A minibinder for a predicted CoA-binding protein from Bacillaceae

The starting design was a helical minibinder of 66 residues: NALYEEVLEALRQYEKIGPKEAIARLREAMKTAREQGDYTLAQNIKDAGQSIAEIEGDDELYAEIQ

Its target was a predicted CoA-binding protein from Bacillaceae, or possibly one domain of it: MVKHNSDQIKKLFTNTKTIAVVGLSDNPNRISYQVSRVMQSAGFKIIPVNPNIESALDEPAYATLYDIPESIEIVNVFRKSIFLKDIARATYNIGCPVLWAQQGVIDEELNCLYNDKLIVIMDTCIKLAYQQIGINRHN

All structures here were computed, and every verdict on binding came from scoring those models rather than from measurement.

Helix 3 of the binder supplied most of the contacts, running from target K127 and L128, past I31, to the loop bearing F78, R79 and K80. Helix 1 laid L11 and Y14 against target Q103 and G104, while helix 4 brought D59 and Y62 to the target segment from N29 to I31. Each round was compared with the reference, meaning the best design up to that point.

Round 1 made the mutation Q50->L in helix 3, where the glutamine had rested against target I31. The variant was predicted to bind better and became the reference. Leucine touched the same residue, and its nonpolar side chain probably made a better partner for isoleucine than a polar amide had.

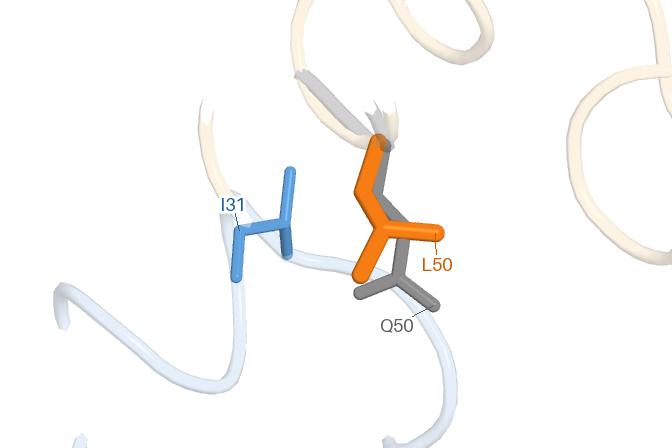
Q50->L beside target I31, with the old side chain in gray, the new one in orange and target residues in blue. Only one of the repeated predictions is pictured each time, with dashes for its possible hydrogen bonds; the text follows the consensus of the predictions, so the two can differ.

Round 2 combined N1->D and A2->E at the binder's N-terminus, where neither residue had a lasting contact with the target. Carrying these, the binder was expected to bind like the reference, which was kept. The new acidic side chains made no steady contact either, so their charge presumably had little to act on.

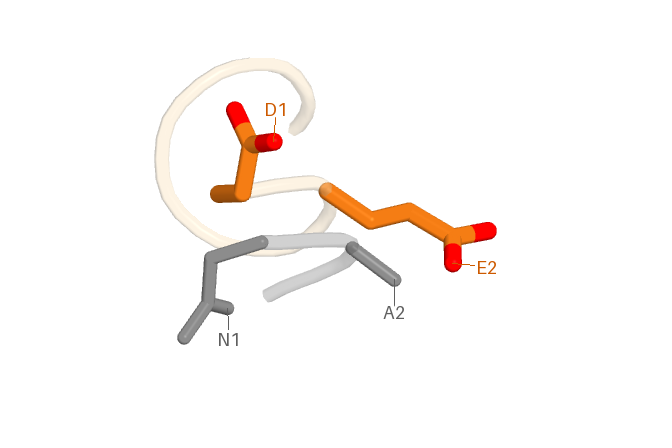
N1->D and A2->E, with no target residue near enough to be drawn.

Round 3 paired N44->H with E54->R in helix 3. N44 had leaned on target L128. E54 had nestled against target R30, I31 and S32, hydrogen bonding to the backbone of I31 and S32 and to the serine side chain. The model suggested that the pair severely hindered recognition, and both were dropped. No reliable bound arrangement emerged. Arginine could not have accepted hydrogen bonds as glutamate did and would have brought positive charge near target R30, although the histidine may also have contributed.

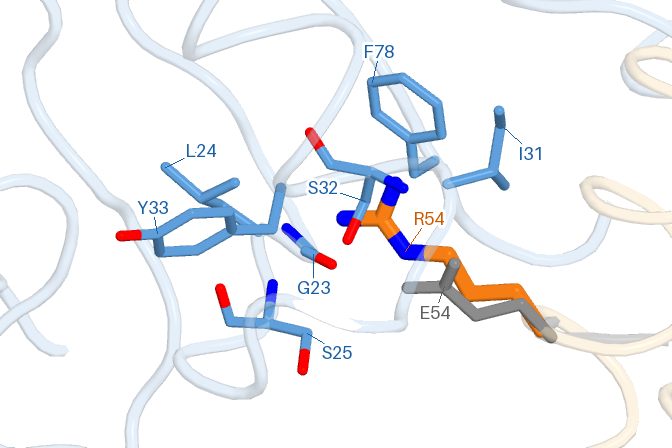
E54->R overlaid on the earlier design's pose, among target residues including S25, I31, S32 and F78.

Round 4 tried L50->A, shortening the side chain that lay on target I31. The binder's predicted binding was impaired relative to the reference, so leucine stayed. Alanine still reached I31, but a lone methyl group probably covered too little of it.

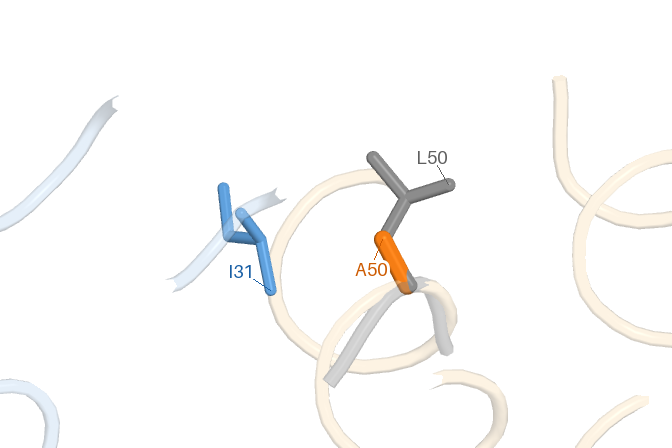
L50->A next to target I31.

Round 5 made L50->M and E54->D, changing both the leucine on target I31 and the glutamate hydrogen bonded to target I31 and S32. If tested, this variant would be expected to come out far behind the reference, and it was set aside. The model could not place it on the target with confidence. Aspartate kept the charge but, being one carbon shorter, may have fallen short of the hydrogen-bonding partners. Its effect could not be separated from that of the methionine.

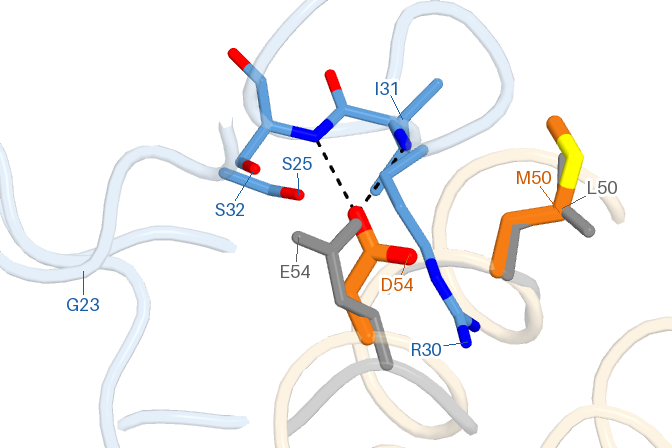
E54->D and L50->M with target G23, S25, R30, I31 and S32.

Round 6 tested Y62->L in helix 4. The tyrosine had lain against target R30 and hydrogen bonded to the backbone of target N29 and I31. This variant was predicted to bind much worse and was not kept. Its position on the target became uncertain. Leucine had neither a hydroxyl for the backbone nor a flat ring for the arginine, and either loss could have mattered.

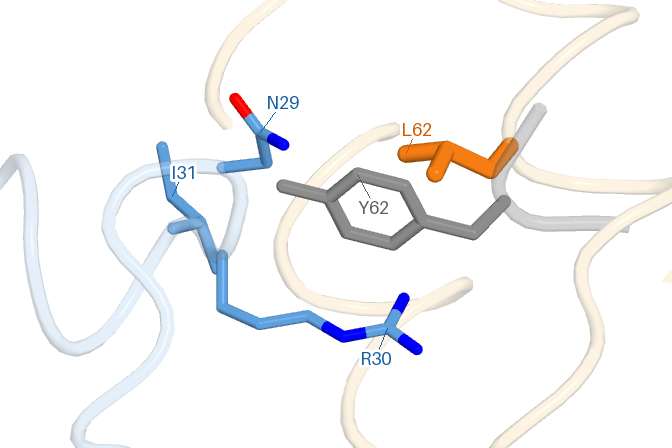
Y62->L near target N29, R30 and I31.

Round 7 replaced the same tyrosine, with its hold on target N29, R30 and I31, through Y62->K. With lysine there, the binder was expected to bind far more weakly than the reference, and Y62 was retained. Again no dependable complex was found. A flexible hydrogen-bond donor was apparently no substitute for a hydroxyl on a rigid ring, and its positive charge may have been unwelcome beside target R30.

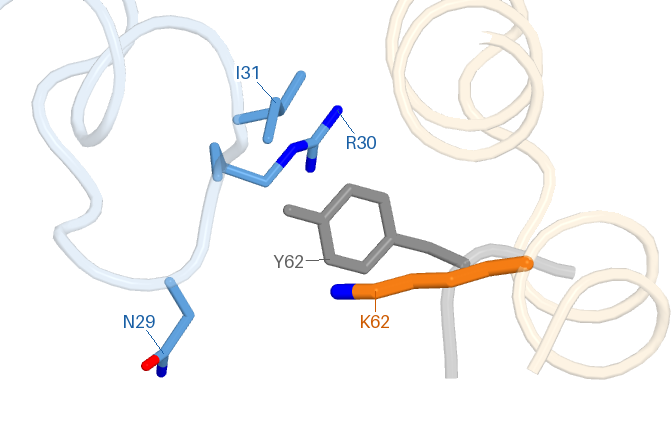
Y62->K near target N29, R30 and I31.

Round 8 introduced D47->E in helix 3, where the aspartate had touched target I31 and formed a salt bridge with target K127. The model suggested that this enhanced recognition, and the variant, now carrying E47 and L50, became the reference. Glutamate kept the same partners. Its extra carbon may have let it reach the lysine more comfortably while lying against the isoleucine.

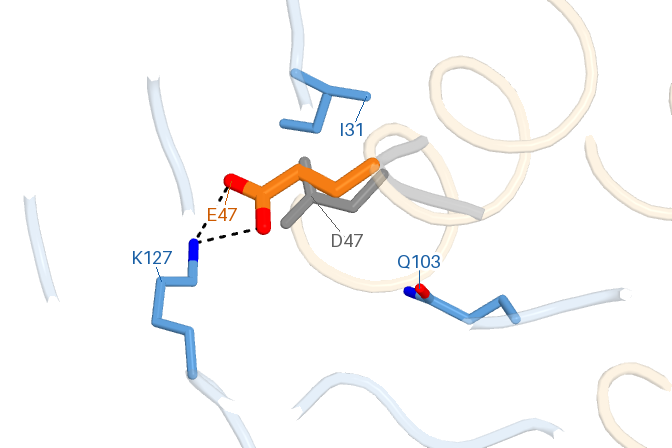
D47->E with target I31, Q103 and K127.

Round 9 made E47->V, replacing the glutamate that met target I31 and K127. Binding was predicted to be impaired, and the reference stood. Valine stayed on I31 and also reached target C125 and L128, but the salt bridge was gone. The added nonpolar contact apparently did not make up for the lost charge pair.

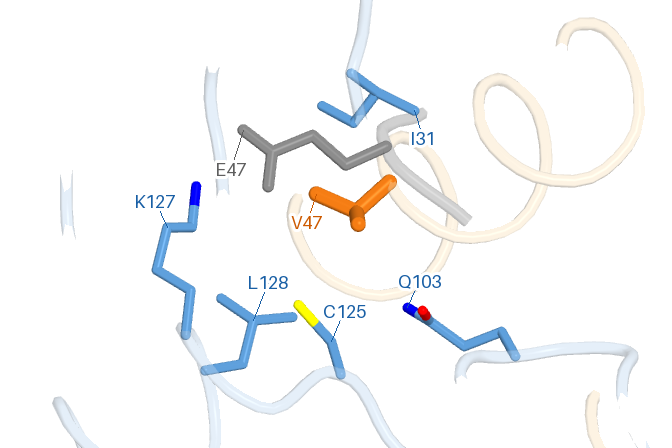
E47->V among target I31, Q103, C125, K127 and L128.

Round 10 changed only the glutamate that sat against target R30 and hydrogen bonded to target I31 and S32, with E54->V. In a test, the variant would be expected to trail the reference by a wide margin, so it was discarded. It had no convincing docked arrangement. Valine's side chain could form no hydrogen bonds, and this single mutation supported the idea that losing E54 could have been enough to explain rounds 3 and 5.

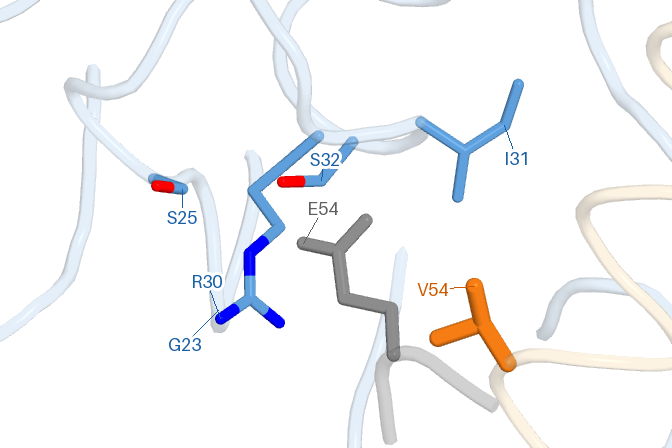
E54->V with target G23, S25, R30, I31 and S32.

Round 11 combined L8->M in helix 1 with S51->T in helix 3. L8 had only grazed target D123, and S51 had been in faint contact with target I31, F78, Q102 and Q103. The variant was predicted to bind better, and both mutations entered the reference. M8 remained marginal, whereas T51 settled against F78, and binder E15 gained a hydrogen bond to target S81. Threonine's extra methyl group meeting the aromatic ring was a plausible cause, though neither mutation was tried alone.

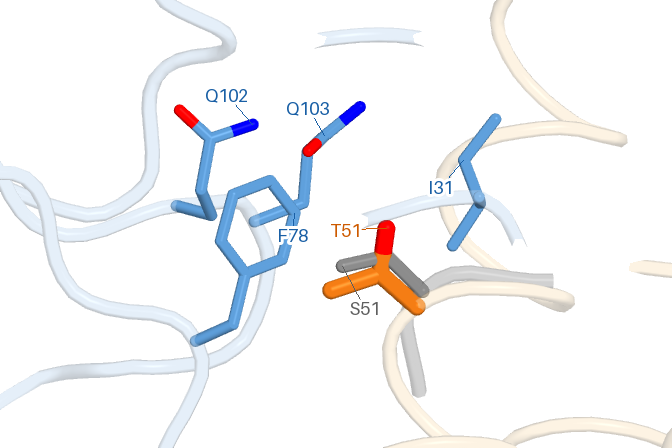
S51->T among target I31, F78, Q102 and Q103.

Round 12 tried P19->L in helix 2, at a position with no regular target contact. The binder carrying it was expected to bind like the reference, and the mutation was not adopted. Leucine also stayed clear of the target, but the contacts of helix 1 shifted. Y4 hydrogen bonded to target D123 and E5 came near that like charge, while L11 left D123, Y14 left target G104 and E15 lost target S81. These changes either offset one another or mattered little.

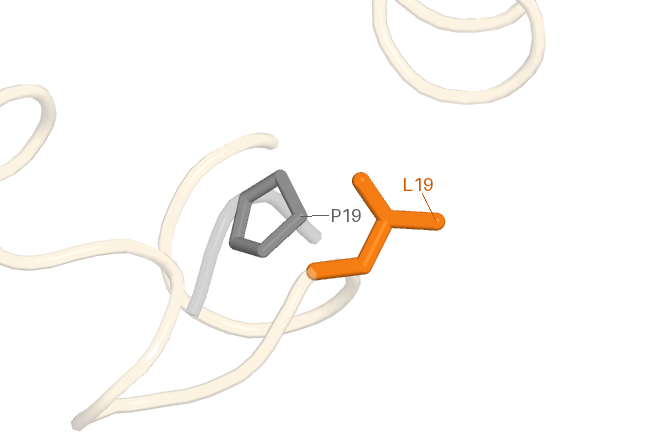
P19->L with the old binder overlaid on the new pose and no target residue close enough to show.

Round 13 made L50->Y and T51->S, altering the neighbors that rested on target I31 and F78, respectively. The model suggested that recognition was greatly hindered, and neither was kept. Y50 still touched I31, while S51 traded the F78 contact for a hydrogen bond to the backbone of target Q103. Binder Y62 lost its hydrogen bonds to the backbone of target N29 and I31. The bulky new ring may have displaced Y62, but the loss of threonine's methyl group could also have played a part.

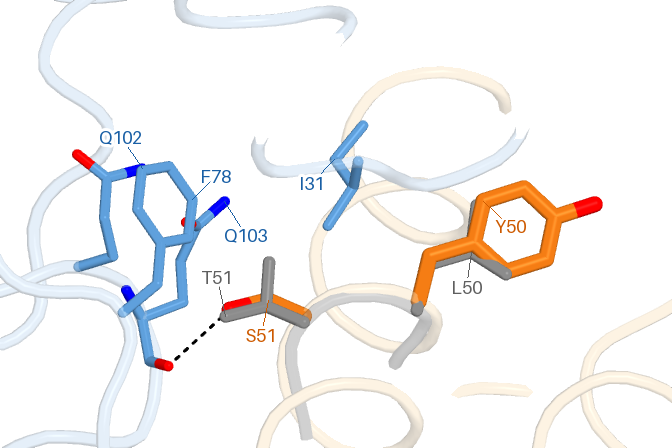
T51->S and L50->Y with target I31, F78, Q102 and Q103.

Round 14 tested M8->R, where the methionine had just brushed target D123. Predicted binding was essentially unchanged, and M8 remained in the reference. Despite its opposite charge, arginine only skimmed D123 and formed no salt bridge. This tolerance hinted that position 51 had mattered more in round 11, without proving it.

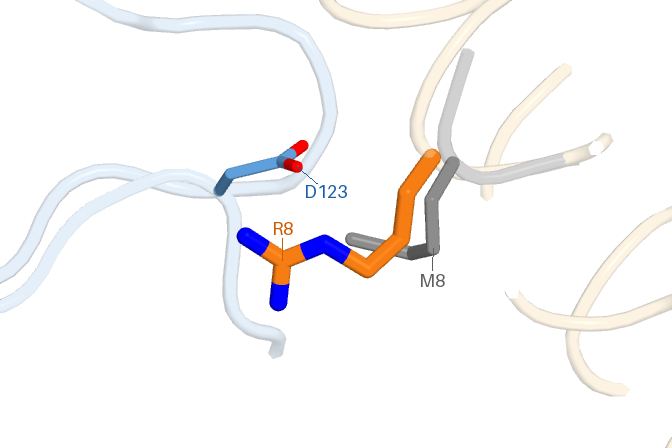
M8->R near target D123.

Round 15 reversed a charge with E47->R, at the residue that lay on target I31 and paired with target K127. If tested, it should fall far behind the reference according to the model, and it was rejected. Arginine touched target I31 and Q103 but put positive charge close to K127. Helix 1 gained contacts with target I106 and E108 while losing those with D123, G104 and S81. Turning attraction into repulsion probably explained why this cost more than valine had.

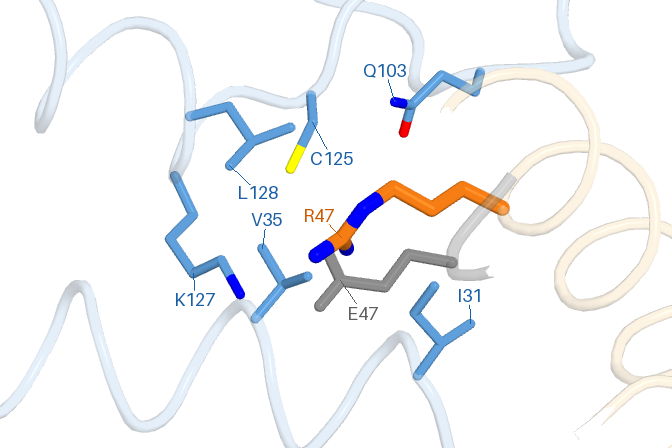
E47->R among target I31, V35, Q103, C125, K127 and L128.

Round 16 made E56->H at the end of helix 3, where the glutamate had formed a salt bridge with target K80. The variant was predicted to bind about the same, and the reference was unchanged. Histidine rested against K80 without the charge pair. Helix 1 again lost its contacts through L11 to target D123, Y14 to G104 and E15 to S81, but M8 reached target Q103, and R12 met target I106 and formed a salt bridge with D123. The K80 bridge was therefore either dispensable or compensated.

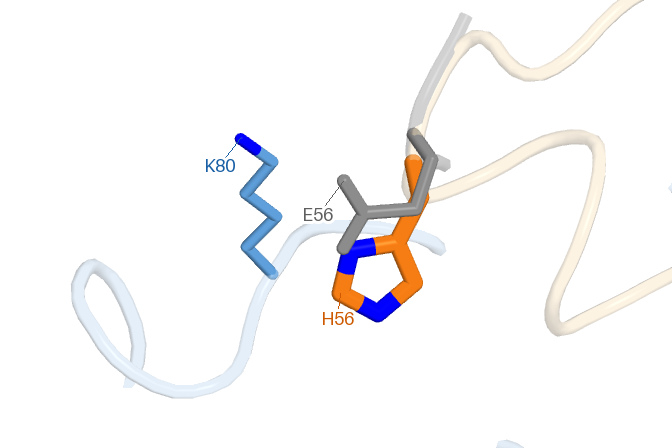
E56->H beside target K80.

Round 17 combined T51->M with Y62->L. The threonine had sat on target F78, and the tyrosine had held target N29, R30 and I31. Carrying both, the binder was expected to bind worse than the reference, and they were left out. M51 spread across target I31, F78, Q102 and Q103, but binder I55 lost F78 and L62 scarcely reached R30. Losing the tyrosine was a likely cause. The penalty was milder than in round 6, but the reference had changed since then, so methionine could not be credited.

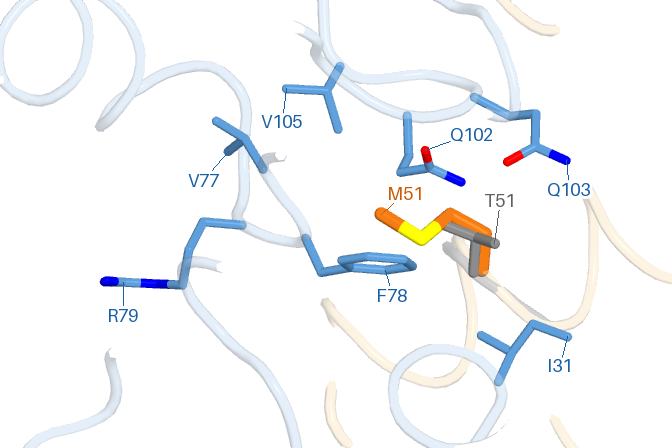
T51->M among target residues including I31, F78, Q102 and Q103.

Round 18 paired L11->K in helix 1 with I55->V in helix 3. L11 had lain against target Q103 and D123, and I55 against target F78 and R79. The model suggested that the pair hindered recognition, so the reference was retained. K11 touched target Q103 and G104 and formed a salt bridge with D123, V55 touched target F78, R79 and K80, and binder E15 lost its hydrogen bond to target S81. The contacts did not clearly explain the decline, though both mutations reduced nonpolar bulk at the interface.

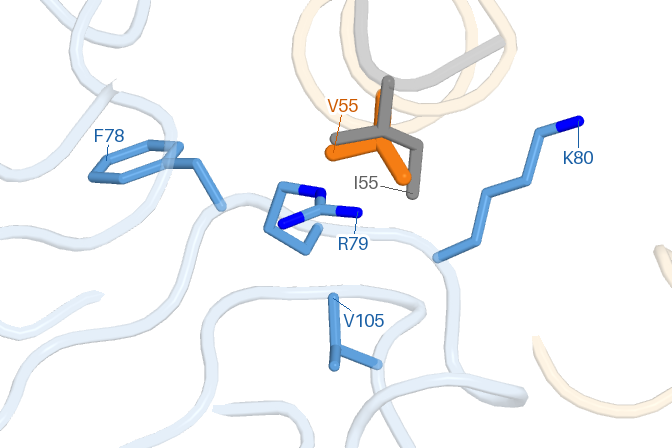
I55->V with target F78, R79, K80 and V105.

The best design overall was the reference established in round 11, carrying L8->M, D47->E, Q50->L and S51->T. It was predicted to bind far better than the start, with a confidently modelled interface.

Its sequence was: NALYEEVMEALRQYEKIGPKEAIARLREAMKTAREQGDYTLAQNIKEAGLTIAEIEGDDELYAEIQ

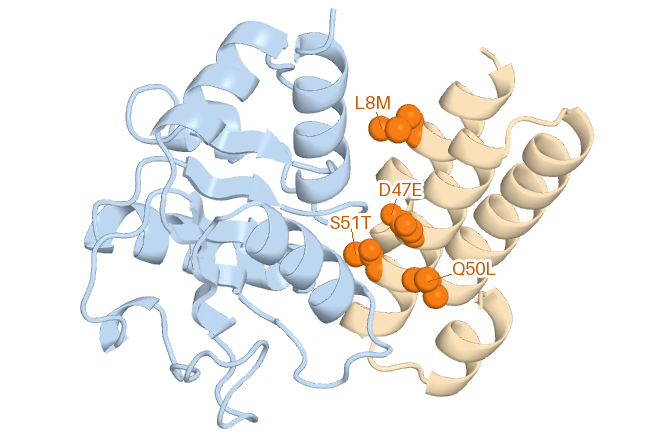
The whole final complex, with the target in pale blue, the binder in pale orange and side chains that differ from the start as orange spheres.

Above all, the predictions favored a binder that held the target segment from N29 to S32, with glutamate at position 54 hydrogen bonding to I31 and S32, and tyrosine at 62 meeting R30 and the nearby backbone. Every variant that replaced either lost ground. Position 47 favored an acid facing target K127, with glutamate ahead of aspartate, and position 50 favored leucine on target I31 over glutamine or alanine. Threonine at 51 against target F78 and the nonpolar L11 and I55 were also worth keeping, though that evidence came only from paired mutations. Binder N44, A48 and D59 met target L128, Q103 and R30, respectively, but were never varied alone.

The substitutions tried at binder positions 1, 2, 8, 19 and 56 made little predicted difference. The changes to avoid were replacing E54 or Y62, putting a nonpolar or especially a positive side chain opposite target K127, shrinking L50, and possibly crowding that position with an aromatic ring.